Nanobody design against a UBN2 domain-containing protein from Maleae

Target sequence: MDLDVALREEEPDVPEEDDSTKITNKYEKWHKANRMTILIMKGAMSDTVRCGIADMESAKEFFASIEAKFKESDKAETGNLMNSLTTTKFVDGSAREHILGLIDIATKLNALDVAISDPFLVHLALNSLPSEYSQLKSTYNAQKEKWDLNELIAICVHEHKIREKQGC

Starting nanobody: QVQLQESGGGLVQSGGSLRLSCAASRNDVNFVAMGWYRQAPGNQRELVASIEEDGFEMYVDSVKGRFTISRDIAENTVYLQMNSLNPEDTAVYYCKGLAYEEDDYYSYWGKGTQVTVSS

Predicted starting complex, target first:
Amino acid sequence: MDLDVALREEEPDVPEEDDSTKITNKYEKWHKANRMTILIMKGAMSDTVRCGIADMESAKEFFASIEAKFKESDKAETGNLMNSLTTTKFVDGSAREHILGLIDIATKLNALDVAISDPFLVHLALNSLPSEYSQLKSTYNAQKEKWDLNELIAICVHEHKIREKQGC
Amino acid sequence: QVQLQESGGGLVQSGGSLRLSCAASRNDVNFVAMGWYRQAPGNQRELVASIEEDGFEMYVDSVKGRFTISRDIAENTVYLQMNSLNPEDTAVYYCKGLAYEEDDYYSYWGKGTQVTVSS
Repeated sequence: MDLDVALREEEPDVPEEDDSTKITNKYEKWHKANRMTILIMKGAMSDTVRCGIADMESAKEFFASIEAKFKESDKAETGNLMNSLTTTKFVDGSAREHILGLIDIATKLNALDVAISDPFLVHLALNSLPSEYSQLKSTYNAQKEKWDLNELIAICVHEHKIREKQGC
Repeated sequence: QVQLQESGGGLVQSGGSLRLSCAASRNDVNFVAMGWYRQAPGNQRELVASIEEDGFEMYVDSVKGRFTISRDIAENTVYLQMNSLNPEDTAVYYCKGLAYEEDDYYSYWGKGTQVTVSS
């Protein structure tokens, strides 16, 4: 049974008494597909999600409501990720894990259709470092070469290692 | 000046393996990272894998589980073992080294080696 027909095609007109069996069967098939599609979508949802979406007679309208709910959640997640990306600062611990965390945020934003370019992310990562690394930002801005994210990680790890040896 | 020289490229059948090598001309350069990049015709050069001074490895998702980067620090040489090759891996492969010299960071590129994977 082609259950997705209720998502692809408009509801057929109500058959009249003199319409052919072909027309009547198309109408009944569409409505069976429509009911089954709604039940399948409801069965795939958690109780929490299901309670947040109004019941509808049309599978098309029900699916549109689900999409709108997920887009609303995506907008909130995008805002949270953007805030995290711009405000997260490296305090202590592993510089590698910090920068990998920023890359993970940028990857998640890209999956939500918010593209964060690597050059932009390098600047964000440099700005997230504490003042003892401020010379690194000045050095990057004075040179013509751009660093990849993996190179930025290696430099930060090396700079931390140098500072540990100097006892500062 | 340090120079990087790639070797080990060539023609290989789909499903085959190759091992790339990249040797530095001097052993006294401190590379804080070394890596492999590739460029297919019409595409931008992209990172494939990198290895840091402390042995931390990074891979692009498309090669994870198939490619392995390794390094001989004493010889200032980096390797890329490429297994389960497919035609989409066809590219010029470039070695890159990030050196710490005279309190600053410098990048060095190899000239590239061609890898061609036939169907």

The site on this UBN2 domain-containing protein is mostly helical. Target Glu145, Asp148 and Glu151 form an acidic patch, and Arg96 and Lys161 supply positive charge. Target Ala154, Ile155, His158 and Ile162 offer surface for packing, with polar Asn150 and Glu159 alongside. Residues are numbered sequentially along each chain, not by an antibody scheme. The structures and the effects of all mutations are computed, not measured.

The first design carries Glu52Asp/Asp104Asn, and computed binding goes up. In CDR2, the shorter Asp52 keeps the salt bridge to target Arg96 but leaves Ala154. Nearby, binder Glu53 gains a hydrogen bond to target His158, and binder Asp54 a salt bridge to Lys161. CDR3 position 104 only grazes target Thr139 before and after. Neither mutation can be credited alone, and both enter the parent sequence, on which further designs are built.

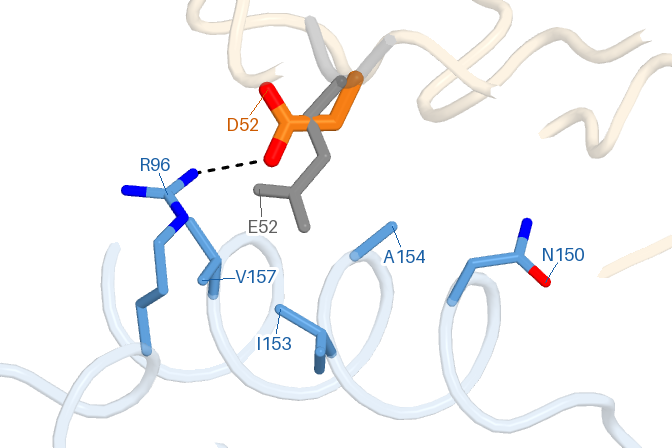
Glu52Asp near target Arg96 and Ala154, with the old side chain gray, the new one orange and target residues blue. Throughout, dashed lines are the polar contacts of just the one model drawn; a bond that most other predictions lack is treated as absent in the text.

With Asp54Tyr/Phe56Leu, predicted binding is weaker than the parent's. Binder position 54 trades salt bridges with target Arg96 and Lys161 for packing against Val157 and Lys161, while the smaller Leu56 no longer reaches target Leu100. Either loss from CDR2 could matter, and the parent stays.

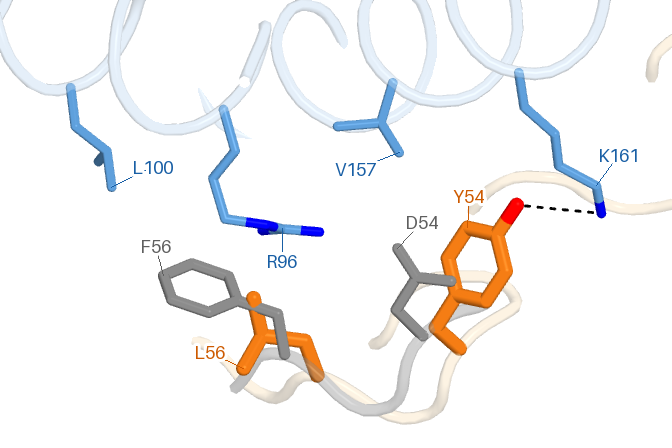
Asp54Tyr/Phe56Leu with target Arg96, Leu100, Val157 and Lys161.

Asp54Asn/Tyr100Arg/Tyr105Phe sends computed binding down. Neutral Asn54 has a hydrogen bond to target Lys161 in place of its salt bridges. In CDR3, Arg100 pairs with target Glu159 but leaves His158, and Phe105 reaches target Leu136 and Trp147 but cannot hydrogen-bond to Glu159. The new contacts apparently do not repay those lost.

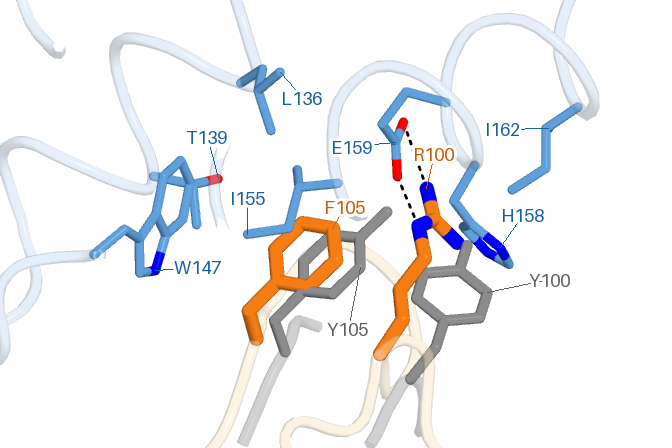
Tyr105Phe and Tyr100Arg among target Leu136, Trp147, His158 and Glu159.

For Phe56Asp/Tyr105Ile, predicted binding is much weaker. Binder Asp56 forms a salt bridge with target Arg96, but binder Asp54 loses its own, and the contact with target Leu100 goes. Ile105 lies against target Trp147 and Ile155, without the tyrosine's hold on His158 and Glu159. Removing both aromatic rings plausibly costs more than a relocated salt bridge can offer.

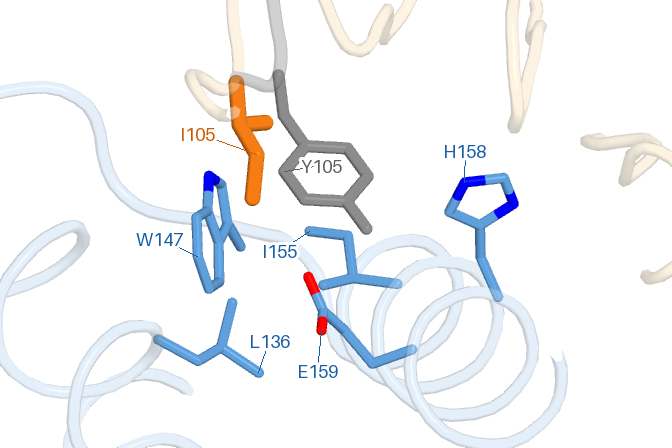
Tyr105Ile with target Trp147, Ile155, His158 and Glu159.

Phe56Tyr/Leu98Thr leaves computed binding about the same. Binder Tyr56 stays on target Arg96 but loses Leu100. In CDR3, Thr98 hydrogen-bonds to target Glu151 while still touching Ile155, which suggests that a small polar residue is tolerated if it preserves that packing. Neither mutation is carried forward.

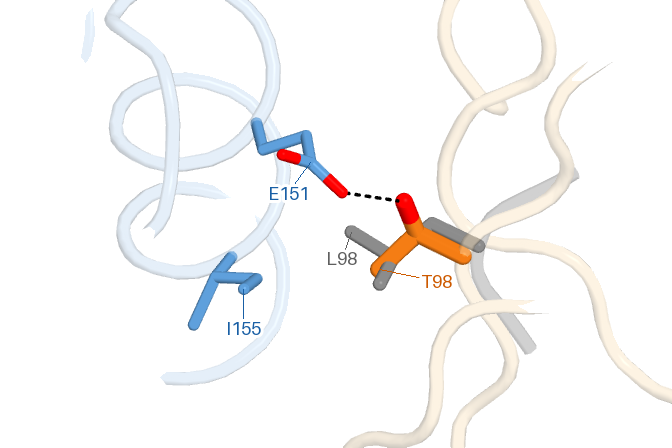
Leu98Thr beside target Glu151 and Ile155.

Predicted binding is essentially unchanged by Asn30Tyr/Asp52Leu. Tyr30 in CDR1 rests on target His158, which the asparagine only brushed. Binder Leu52 exchanges the salt bridge to target Arg96 for nonpolar contact with Ile153 and Ala154, so packing may be able to stand in for charge here. The parent is retained.

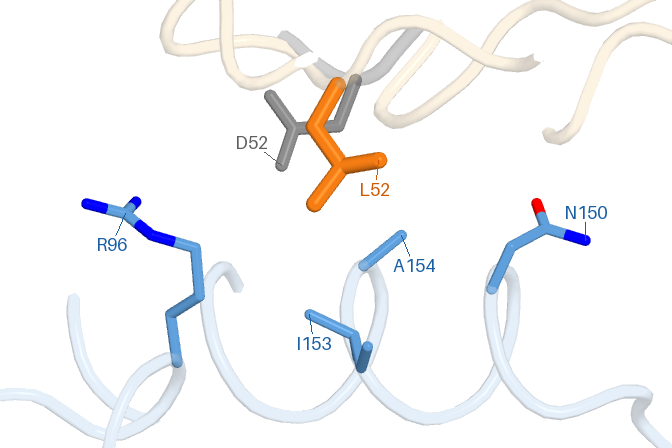
Asp52Leu with target Arg96, Ile153 and Ala154.

The design with Phe56Trp/Tyr105His/Ser107Tyr has weaker predicted binding. Binder Trp56 adds contact with target Ile153, and Tyr107 in CDR3 swaps serine's hydrogen bond to target Glu145 for packing there and a bond to Trp147. Binder His105 loses target His158 and Glu159, a possible cause of the decline even though binder Tyr100 picks up Glu159.

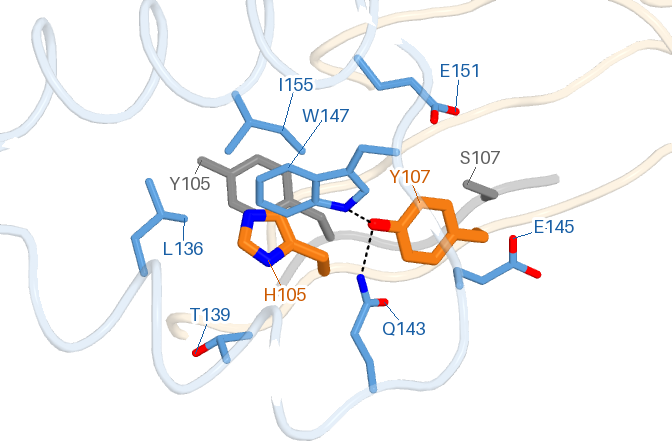
Tyr105His and Ser107Tyr near target Glu145, Trp147 and Ile155.

With Lys96Arg/Tyr105Phe, computed binding goes down. The binder's new arginine in CDR3 keeps the salt bridges to target Glu145 and Glu151 and adds a bond to the Lys146 backbone. Binder Phe105 retains the ring's packing but loses the hydrogen bond to target Glu159. This points to the tyrosine hydroxyl, although a cost from the bulkier arginine cannot be excluded.

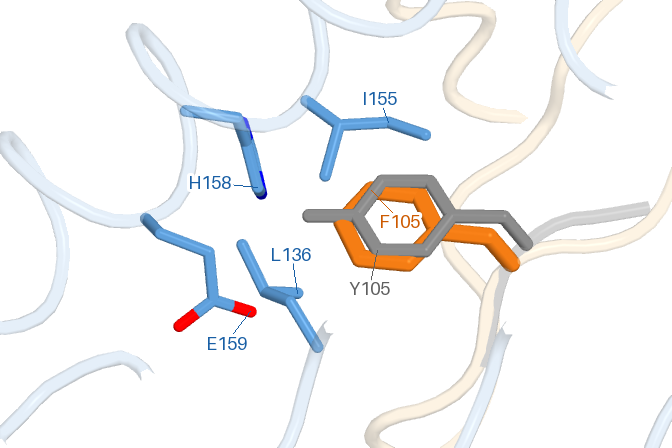
Tyr105Phe against target Ile155, His158 and Glu159.

Ala33Asn/Asp52Glu/Ser107Arg makes predicted binding stronger. Where Ser107 offered a hydrogen bond to target Glu145, arginine forms salt bridges with Glu145 and Glu151 and bonds to the Lys146 backbone, a good chemical match for the acidic patch. In CDR1, Asn33 hydrogen-bonds to target Asn150 and meets Ala154, which alanine scarcely reached. Binder Glu52, the starting residue restored, regains target Ala154 while still pairing with Arg96. Their separate shares are unknown, and all three enter the parent sequence.

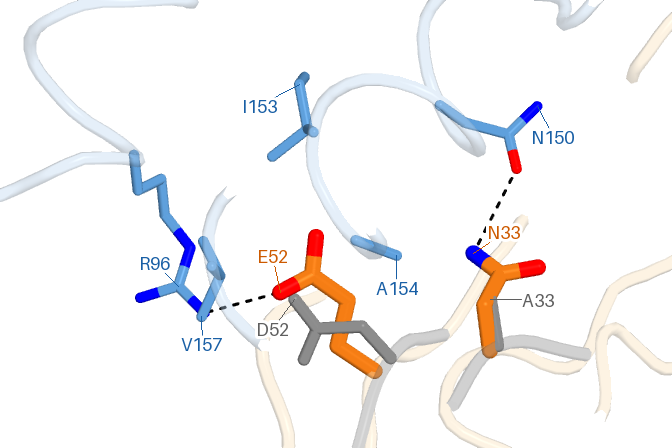
Asp52Glu and Ala33Asn with target Arg96, Asn150 and Ala154.

Against this new parent, Phe56Tyr/Lys96Asn/Arg107Tyr takes computed binding sharply down. Binder Asn96 hardly reaches target Glu151, and Tyr107 merely leans on Glu145, so both positions lose their salt bridges to the acidic patch. That is a likelier cause than Tyr56, which appeared earlier in a design with no net change.

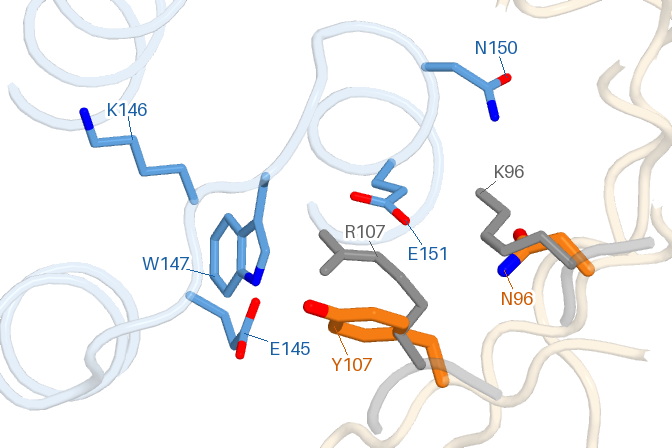
Arg107Tyr and Lys96Asn facing target Glu145, Lys146, Asn150 and Glu151.

Glu52Pro/Asp54Gly/Arg107Lys gives far weaker predicted binding. Binder Lys107 reproduces the arginine's contacts, whereas Pro52 and Gly54 both give up salt bridges to target Arg96. The damage therefore probably lies in CDR2, where proline and glycine may also alter the loop's shape and flexibility.

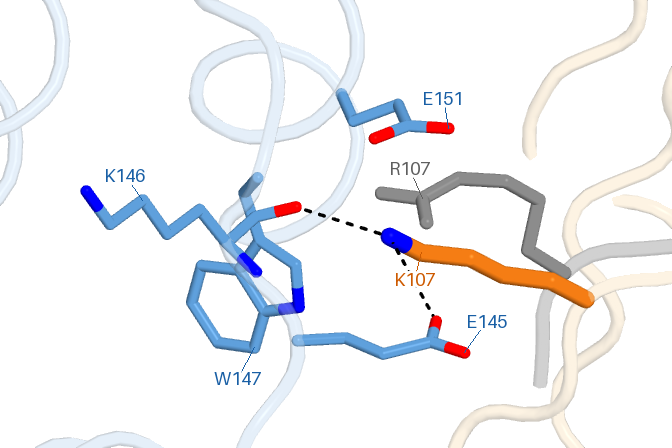
Arg107Lys with target Glu145, Lys146 and Glu151.

After Asp54Tyr/Leu98Ser/Tyr100Asp, computed binding goes down steeply. Binder Tyr54 loses the salt bridge to target Arg96, and Ser98 bonds to target Glu151 but, unlike threonine, leaves Ile155. Binder Asp100 gains polar contacts with target His158 and Lys161 at the expense of packing on Ile162. The whole nanobody also shifts on the target, making individual effects hard to separate.

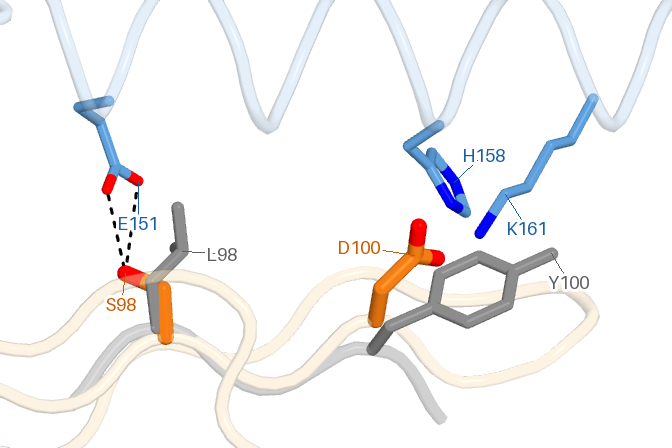
Tyr100Asp and Leu98Ser near target Glu151, His158 and Lys161, with the old binder laid onto the new pose.

Val32Gly/Tyr105Glu makes predicted binding much weaker. Glycine removes the CDR1 side chain that rested on target His158. Binder Glu105 keeps contact with target Ile155 but loses His158 and Glu159, and an acid is probably unwelcome near the latter. Both mutations thus withdraw packing from the same histidine.

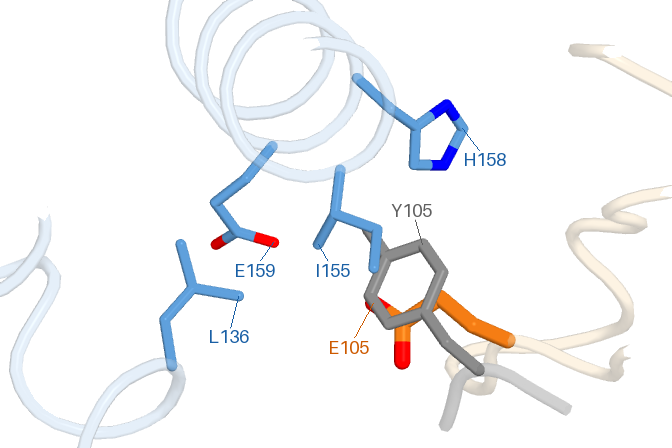
Tyr105Glu beside target Ile155, His158 and Glu159.

With Asn30Ile/Leu98Asp, computed binding goes far down. Binder position 30 loses only a marginal contact with target His158. Asp98 gives up target Ile155 and places a negative charge next to Glu151, so repulsion together with lost packing is the likely explanation.

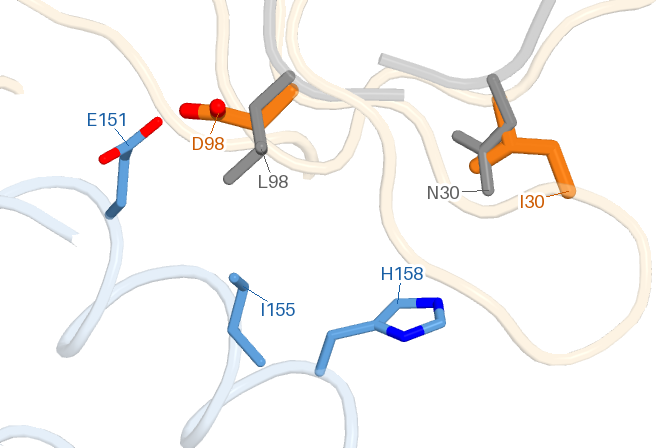
Leu98Asp and Asn30Ile with target Glu151, Ile155 and His158.

For Ser50Met/Lys96Asn, predicted binding is weaker. Met50 in CDR2 only skims target Asn150, against which the serine sat. Binder Asn96 loses the lysine's hydrogen bond to target Asn150 and its salt bridge to Glu151, suggesting that binder Arg107 does not fully serve the acidic patch by itself.

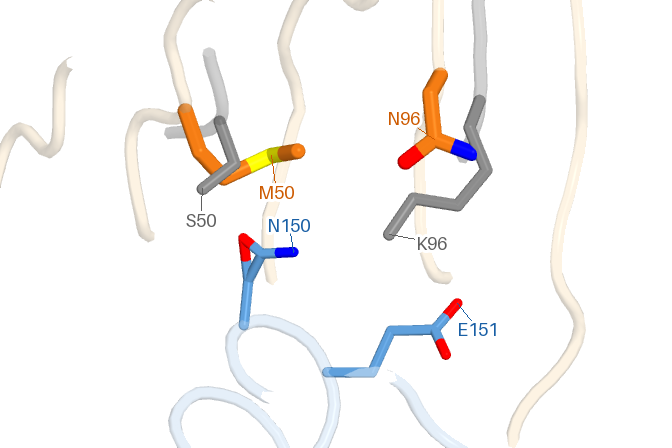
Lys96Asn and Ser50Met near target Asn150 and Glu151.

Ser50Asn/Phe56Asp brings computed binding down. Binder Asn50 loses target Asn150, and the hydrogen bonds from binder Asn33 and Tyr37 to that region disappear. Binder Asp56 gains a salt bridge to target Arg96 but leaves Leu100. The extra charge pair seems not to offset the lost packing and disturbed polar network.

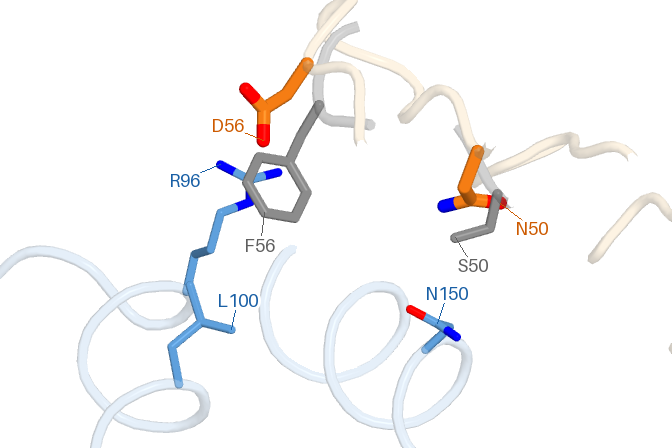
Phe56Asp and Ser50Asn with target Arg96, Leu100 and Asn150.

The best design overall is the ninth, which differs from the start by Ala33Asn/Asp104Asn/Ser107Arg, position 52 having returned to glutamate. Its predicted binding is much stronger than that of the starting nanobody, and its interface is modelled with confidence. The contacts reveal no clear role for binder Asn104.

Final nanobody: QVQLQESGGGLVQSGGSLRLSCAASRNDVNFVNMGWYRQAPGNQRELVASIEEDGFEMYVDSVKGRFTISRDIAENTVYLQMNSLNPEDTAVYYCKGLAYEEDNYYRYWGKGTQVTVSS

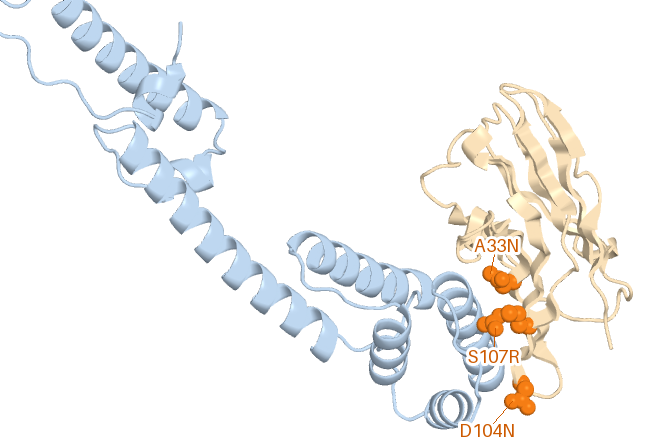
The final complex, with the target pale blue, the binder pale orange and the side chains from Ala33Asn/Asp104Asn/Ser107Arg as orange spheres.

The predictions favor a binder that matches both charged regions of the site and packs on the helix between them, although every preference is inferred from mutations made in groups. Binder Lys96 and Arg107 supply long, positive side chains for target Glu145 and Glu151. An acidic CDR2 answers target Arg96 and Lys161, with binder Asp54 looking more important than Glu52, where leucine is tolerated in one design. Around target Asn150, the favored binder residues are Asn33, framework Tyr37 and a small Ser50.

For packing, the predictions favor binder Phe56 against target Arg96 and Leu100, binder Val32 and Tyr100 against His158, and a residue at 98, leucine or perhaps threonine, that reaches Ile155. Binder Tyr105 provides both a ring for the helix and a hydroxyl for target Glu159, and every design replacing it has weaker predicted binding. The changes to avoid in the binder are losing that tyrosine, neutralizing Asp54 or Lys96, exchanging the rings at 56 and 100 for charges, and placing an acid at 98 beside target Glu151.